Engineer: The target is an N-acetyltransferase from Chloroflexota: MANKPLTLRPYTPADQPACLAIFESNTPKYFHPTERLDFEQFLEKLPCPFFVVEMQEQIVGCGGYGTKPEGIIVLVWGMVHRNLHRQGIGTFLLQERIKIILQKTLATRVIVHTSQHSQDFFIRFGFRQTDFKPNYYAPGLHCVEMELALHSE

The starting design is a 94-residue minibinder: DEEEEEMTEEEIQVLVRVAEELLAEAEEAEAKAKEKAAKKIRRLRRRIMRLIRKILGDEDLSRRERTRYAKRLFKTQIQLYRVLIKAANERAAA

Folding the sequences together gives this model.
């Protein structure tokens, strides 16, 4: 079976329907439905760099990064269509975002707020849990804060 | 849950493909870099090539072992990206 190429490109407003469909495919397990309004407002304001992943001219994932005070970089709204999990799309999205962060910022660490269901993915790439907020998004849907150091000696 | 999940074959292959693209970029940068930076780039390129050969060529490795090598590959890619960016900035500043 031939490997299908993935590309990352900047989000444009024309991508909103596809990104919302990806969000919906990940509810309620990874996102609570009430977060849809938050994501819509994020896409409308576009306060930080945001990207889509294409496979065979279809948008299959999306995600961005933002700057918090003190020069901390945070990964935001990272998601892959529910039916396409575990096929390397999330890995590609993470690798490409880190490349851009290293090119565009002076950050030495990256944080993410994710659910308990995605925690193992980030652990595989060297993130470590730094905080835990039970039922933060909804009953049974917890917020896990995780951190990756971008430097090593 | 403290369970460490193995990467799927597809995840490992994507990680390797991104690393191979980085190697091509790094080869070009090595040729343009000053001696000290070129040596660092060469060392990291060689490490990445060895990791890729291990991941792709050793049929006796378990998925768990291949995941461990893939994690090391990911970390080494970050190191190489940093060196490439520094080398490019040094050239632009000259």
């Amino acid at each position: 079976m031939a490997n299908k190429p993935l590309t990352l490109r900047p989000y444009t407003p024309a991508d909103q329907p596809a990104c919302l469909a990806i969000f919906e495919s990940n509810t309620p397990k990874y996102f609570h439905p009430t977060e849809r309004l938050d994501f819509e407002q994020f896409l409308e304001k576009l306060p930080c760099p945001f990207f889509v992943v294409e496979m065979q001219e279809q948008i299959v994932g999306c995600g961005g990064y933002g700057t918090k005070p003190e020069g901390i970089i945070v990964l935001v709204w990272g998601m892959v269509h529910r039916n396409l999990h575990r096929q390397g799309i999330g890995t590609f999205l993470l690798q490409e975002r880190i490349k851009i962060i290293l090119q565009k910022t002076l950050a030495t660490r990256v944080i993410v707020h994710t659910s308990q269901h995605s925690q193992d993915f980030f652990i595989r790439f060297g993130f470590r849990q730094t905080d835990f907020k039970p039922n933060y998004y909804a009953p049974g849907l917890h917020c896990v804060e995780m951190e990756l150091a971008l430097h090593s000696e | 849950d403290e369970e460490e999940e193995e990467m799927t074959e597809e995840e490992i292959q994507v990680l390797v493909r991104v690393a191979e693209e980085l190697l091509a970029e790094a080869e070009e940068a090595e040729a343009k870099a000053k001696e000290k930076a070129a040596k660092k780039i060469r060392r990291l390129r060689r490490r990445i090539m060895r990791l890729i050969r291990k991941i792709l060529g050793d049929e006796d490795l378990s998925r768990r072992e291949r995941t461990r090598y893939a994690k090391r590959l990911f970390k080494t890619q970050i190191q190489l990206y940093r060196v490439l960016i520094k080398a490019a900035n040094e050239r632009a500043a000259a």

How does it sit?

Analyst: The structures and binding effects here, however plausible, are computed rather than measured. The binder's acidic opening loop and first helix meet target R86 and R124, and that helix continues past F92 and Q95. Its third helix lies along target F125, I98 and L102.

Engineer: Take binder mutations E6→L, Q13→E and I85→V. E6 hydrogen-bonds to target R86 through the backbone, Q13 has no lasting partner, and I85 touches target L102 and Q103. Is binding unchanged?

Analyst: No, predicted binding goes up, and all three carry forward. L6 keeps the backbone bond, E13 remains free, and V85 touches only Q103. These contacts don't explain the gain.

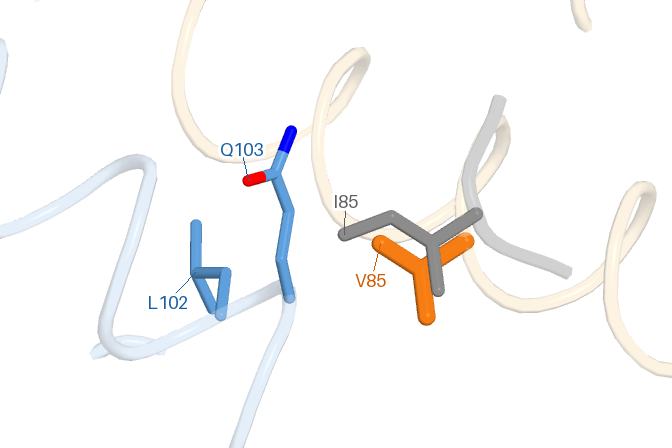
I85→V beside target L102 and Q103, with the old side chain gray, the new orange and target residues blue. Dashes in these pictures mark polar contacts in a single prediction; some don't hold up in repeat predictions, and the text doesn't count them.

Engineer: Binder V18 rests against target Q95. Does V18→L improve complementarity?

Analyst: Yes, modelled binding improves, and L18 stays. It touches target F92 as well as Q95, so the longer hydrophobic side chain probably fills this space better.

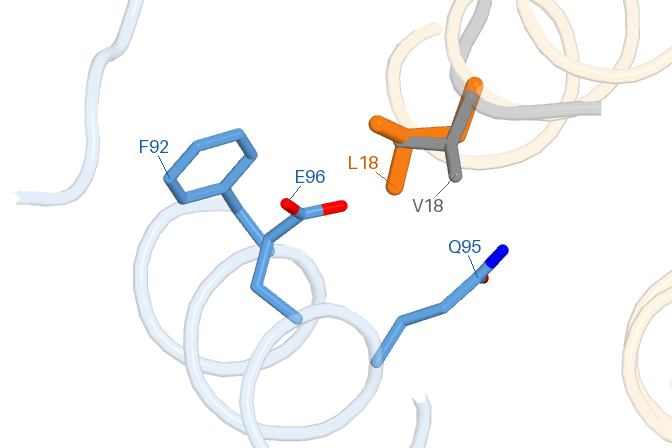
V18→L near target F92, Q95 and E96.

Engineer: Binder M7 contacts target R124 and F125, and Y81 contacts K99 and L102. What consequence do M7→E and Y81→L have?

Analyst: Predicted binding becomes much weaker. L81 keeps both partners, but E7 leaves its own for target R86. Losing nonpolar cover on F125 may hurt, though neither mutation is isolated.

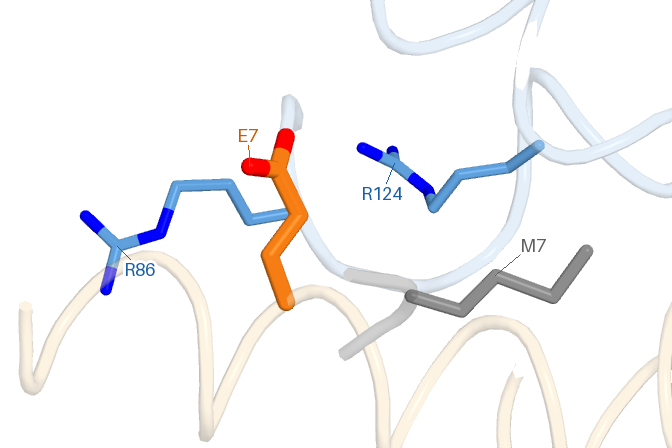
M7→E near target R86 and R124, with the old binder laid onto the new pose.

Engineer: Binder E3 grazes target R86, while E11 forms salt bridges with R86 and R124 and touches G88. Would E3→M with E11→I beat the best design so far?

Analyst: No, it is a large predicted step backward. M3 has no regular partner, and I11 meets target T91. Isoleucine cannot pair with the arginines, which is the likely cost.

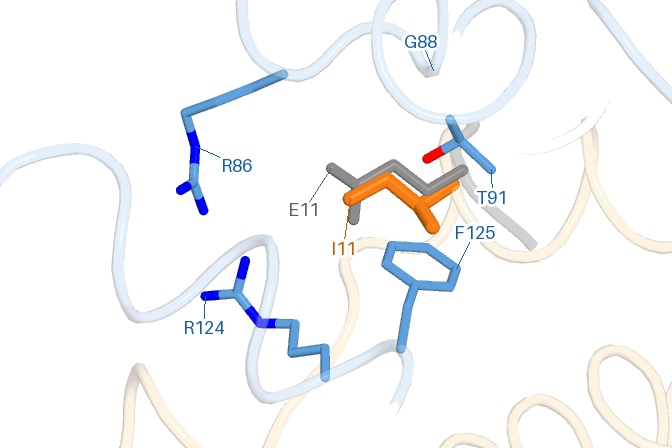
E11→I among target R86, G88, T91, R124 and F125.

Engineer: Binder F74 nestles against target L94, Q95 and F125. True or false: F74→E would cost some binding.

Analyst: True, the predicted loss is large, and the design cannot be placed reliably. Swapping an aromatic ring for a charge in this mostly hydrophobic patch is presumably unfavorable.

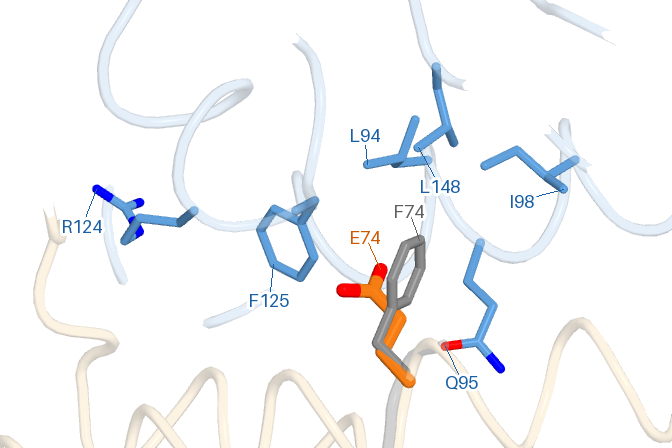
F74→E near target L94, Q95, I98 and F125, with the variant laid onto the earlier design's pose.

Engineer: Would E10→V, F74→L and R82→A disrupt binding? Besides F74's contacts, binder E10 touches target Q87, and R82 lies against L102, L150 and H151, hydrogen-bonding to L150's backbone.

Analyst: Yes, modelled binding is badly disrupted. V10 keeps Q87, L74 touches R124 and F125 but loses L94 and Q95, and A82 retains only L102. Either smaller side chain on the third helix could be responsible.

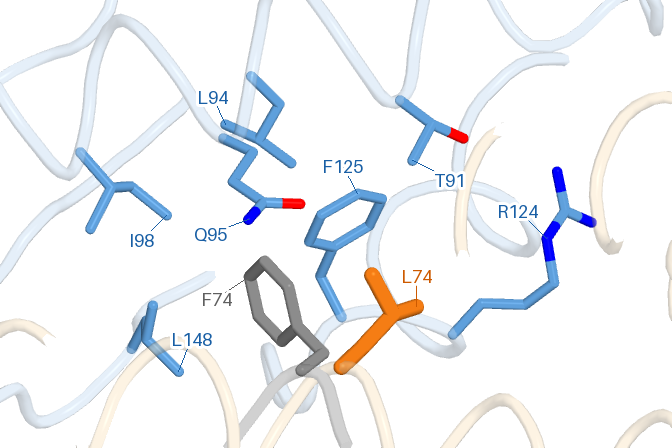
F74→L near target L94, Q95, R124 and F125.

Engineer: Does E10→L alone, at that contact with target Q87, leave binding unchanged?

Analyst: Yes, it is predicted to be about the same, and E10 stays. Leucine also reaches Q87, suggesting the contact needs no charge.

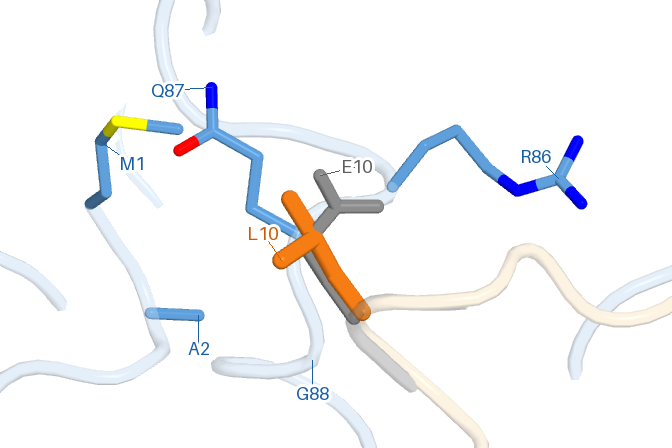
E10→L near target R86, Q87 and G88.

Engineer: Do E4→Y, E11→H and R17→E improve the fit? Binder E4 pairs with target R86, sits against like-charged D120 and makes a backbone bond to R124. E11 bridges both arginines, and R17 bonds to target A2's backbone.

Analyst: No, predicted binding worsens sharply. Y4 keeps D120 and R124, while E17 merely touches A2. H11 contacts target G88, T91 and F121 and hydrogen-bonds to T91. That apparently cannot replace the salt bridges lost at positions 4 and 11.

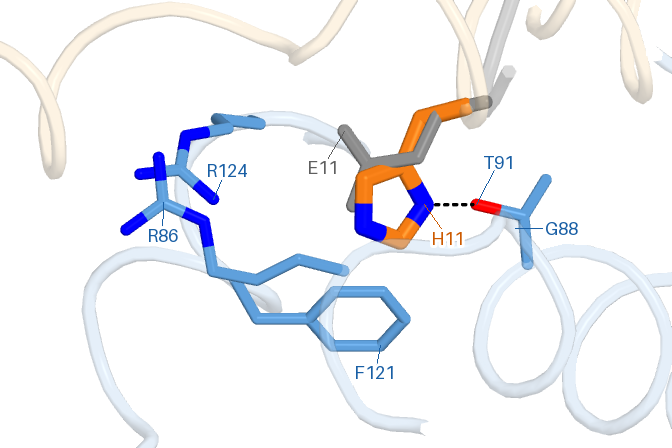
E11→H among target R86, G88, T91, F121 and R124.

Engineer: What follows from E11→L, at the same arginine pair, with Q79→N, where binder Q79 hydrogen-bonds to target S152?

Analyst: Expected binding becomes far weaker, with no dependable placement. The shorter asparagine may contribute, but losing E11 is the feature shared with earlier steep drops.

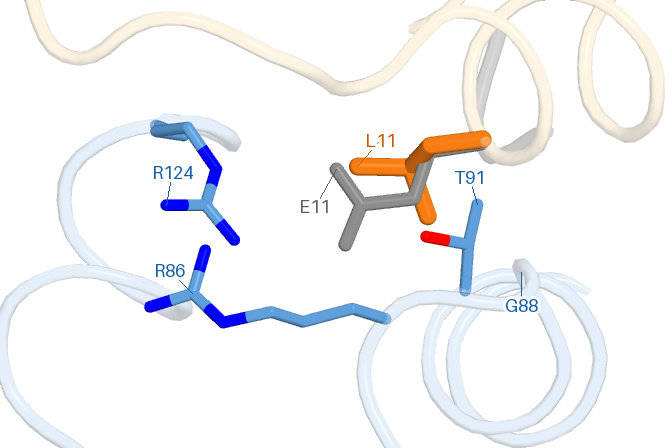
E11→L near target R86, G88, T91 and R124.

Engineer: Are E4→R and L6→V an improvement? Binder E4 lies by target R86, D120 and R124, and L6 makes its backbone bond to R86.

Analyst: No, the prediction is roughly equal, so neither is kept. R4 forms a salt bridge with D120, while V6 only brushes the target's arginines. The new pairing may just offset the lost bonds.

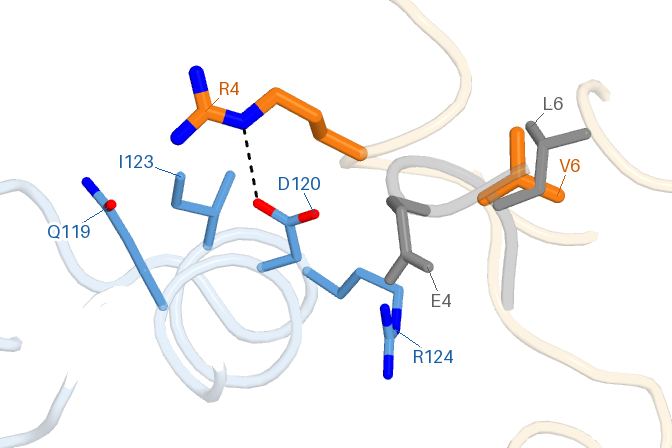
E4→R and L6→V near target D120 and R124, with the old binder laid onto the new pose.

Engineer: True or false: E4→A with M7→F would cost binding. Binder E4 has those same partners, and M7 covers target R124 and F125.

Analyst: False; it gains predicted binding and becomes the best design so far. A4 keeps the D120 contact and the backbone bond to R124, giving up the R86 salt bridge. F7 keeps methionine's partners. Relief of repulsion from D120, a better-fitting ring, or both could explain it.

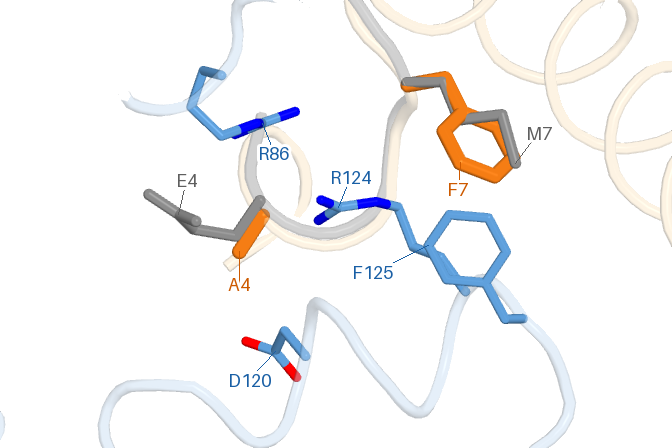
E4→A and M7→F near target R86, D120, R124 and F125.

Engineer: Binder E5 skims target R124, and K71 leans on it. Would E5→F and K71→L disrupt binding?

Analyst: No, modelled binding looks about the same, and neither carries forward. F5 meets target D120 and I123, and L71 meets F125. Binder E11 loses its bridge to R86, perhaps cancelling any benefit.

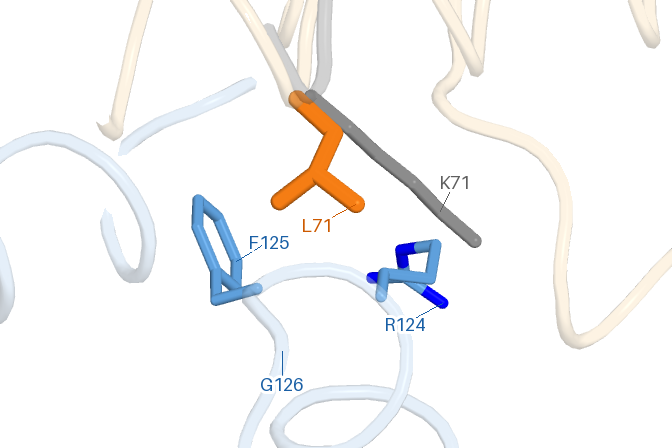
K71→L near target R124, F125 and G126.

Engineer: Do Q77→M, Y81→H and N89→K leave binding unchanged? Binder Q77 hydrogen-bonds to target Q95, Y81 touches K99 and L102, and N89 is free.

Analyst: Yes, the prediction hardly moves, so these are set aside. M77 rests on Q95, and K89 grazes target L106. H81 keeps K99 and takes over the hydrogen bond to Q95, which may compensate.

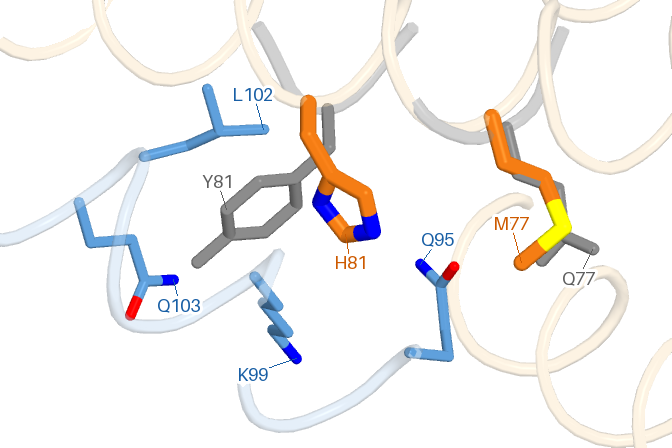
Y81→H and Q77→M near target Q95, K99 and L102.

Engineer: Binder L18 sits against target F92 and Q95. Does L18→Q improve complementarity?

Analyst: No, predicted binding worsens. Q18 keeps both neighbors and adds a hydrogen bond to target E96, while binder Q77 loses its bond to Q95. A polar amide probably suits F92 less well than leucine does.

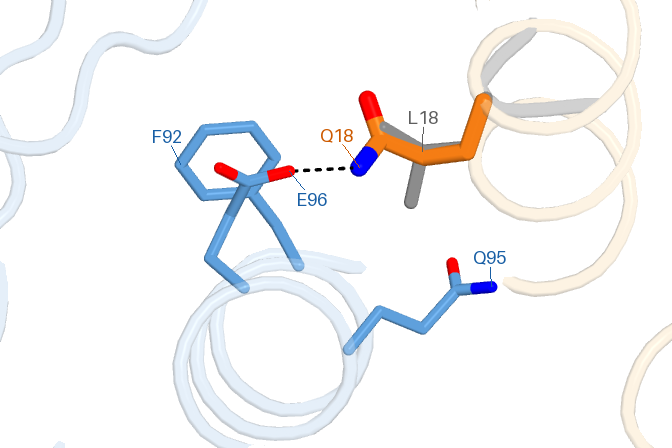
L18→Q near target F92, Q95 and E96.

Engineer: Binder A88 makes no lasting contact. What consequence does A88→E have?

Analyst: Essentially none is predicted, and A88 stays. Glutamate finds no partner either, consistent with a position outside the interface.

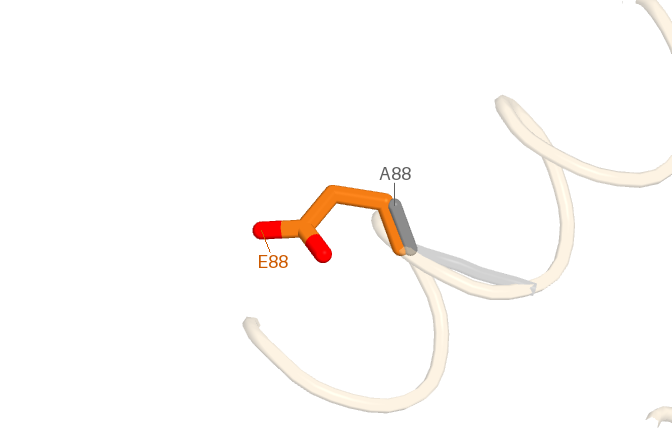
A88→E, with no target residue close enough to draw.

Engineer: Do K71→L, K75→L and Y81→H improve on the best design so far? Binder K71 touches target R124, K75 is free, and Y81 touches K99 and L102.

Analyst: No, they are a predicted step backward. L71 meets target F125, L75 brushes F125 and L148, and H81 holds only K99. Binder E11 loses R86 and G88. L71 and H81 were each tolerated in other combinations, so L75 or this particular mix may be responsible.

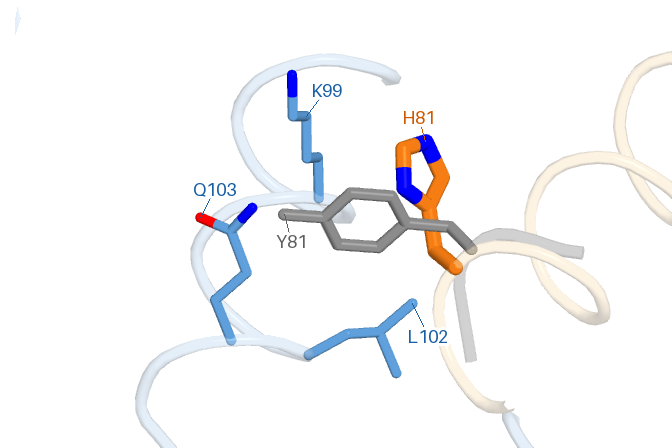
Y81→H near target K99, L102 and Q103.

Engineer: Which design is best overall?

Analyst: The one carrying E4→A, E6→L, M7→F, Q13→E, V18→L and I85→V. Its modelled interface is confident, and its predicted binding is far better than at the start.

Its sequence is: DEEAELFTEEEIEVLVRLAEELLAEAEEAEAKAKEKAAKKIRRLRRRIMRLIRKILGDEDLSRRERTRYAKRLFKTQIQLYRVLVKAANERAAA

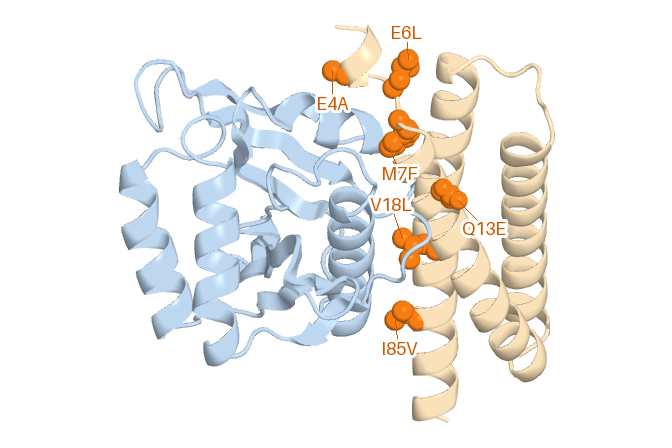
The final complex, with the target pale blue, the binder pale orange and side chains that differ from the start as orange spheres.

Engineer: What does this target want from a binder?

Analyst: The predictions favor phenylalanine at binder position 74, against target Q95 and F125, and leucine at 18, against F92. Single mutations support both. Evidence from combinations favors glutamate at 11 between target R86 and R124, a large nonpolar residue at 7 against R124 and F125, and arginine at 82 reaching L150's backbone. Alanine at 4 suits the spot beside target D120, and positions 10 and 88 appear tolerant.

They argue against acids at 74 and probably 7, glutamine at 18, and giving up E11's salt bridges, even for a new hydrogen bond.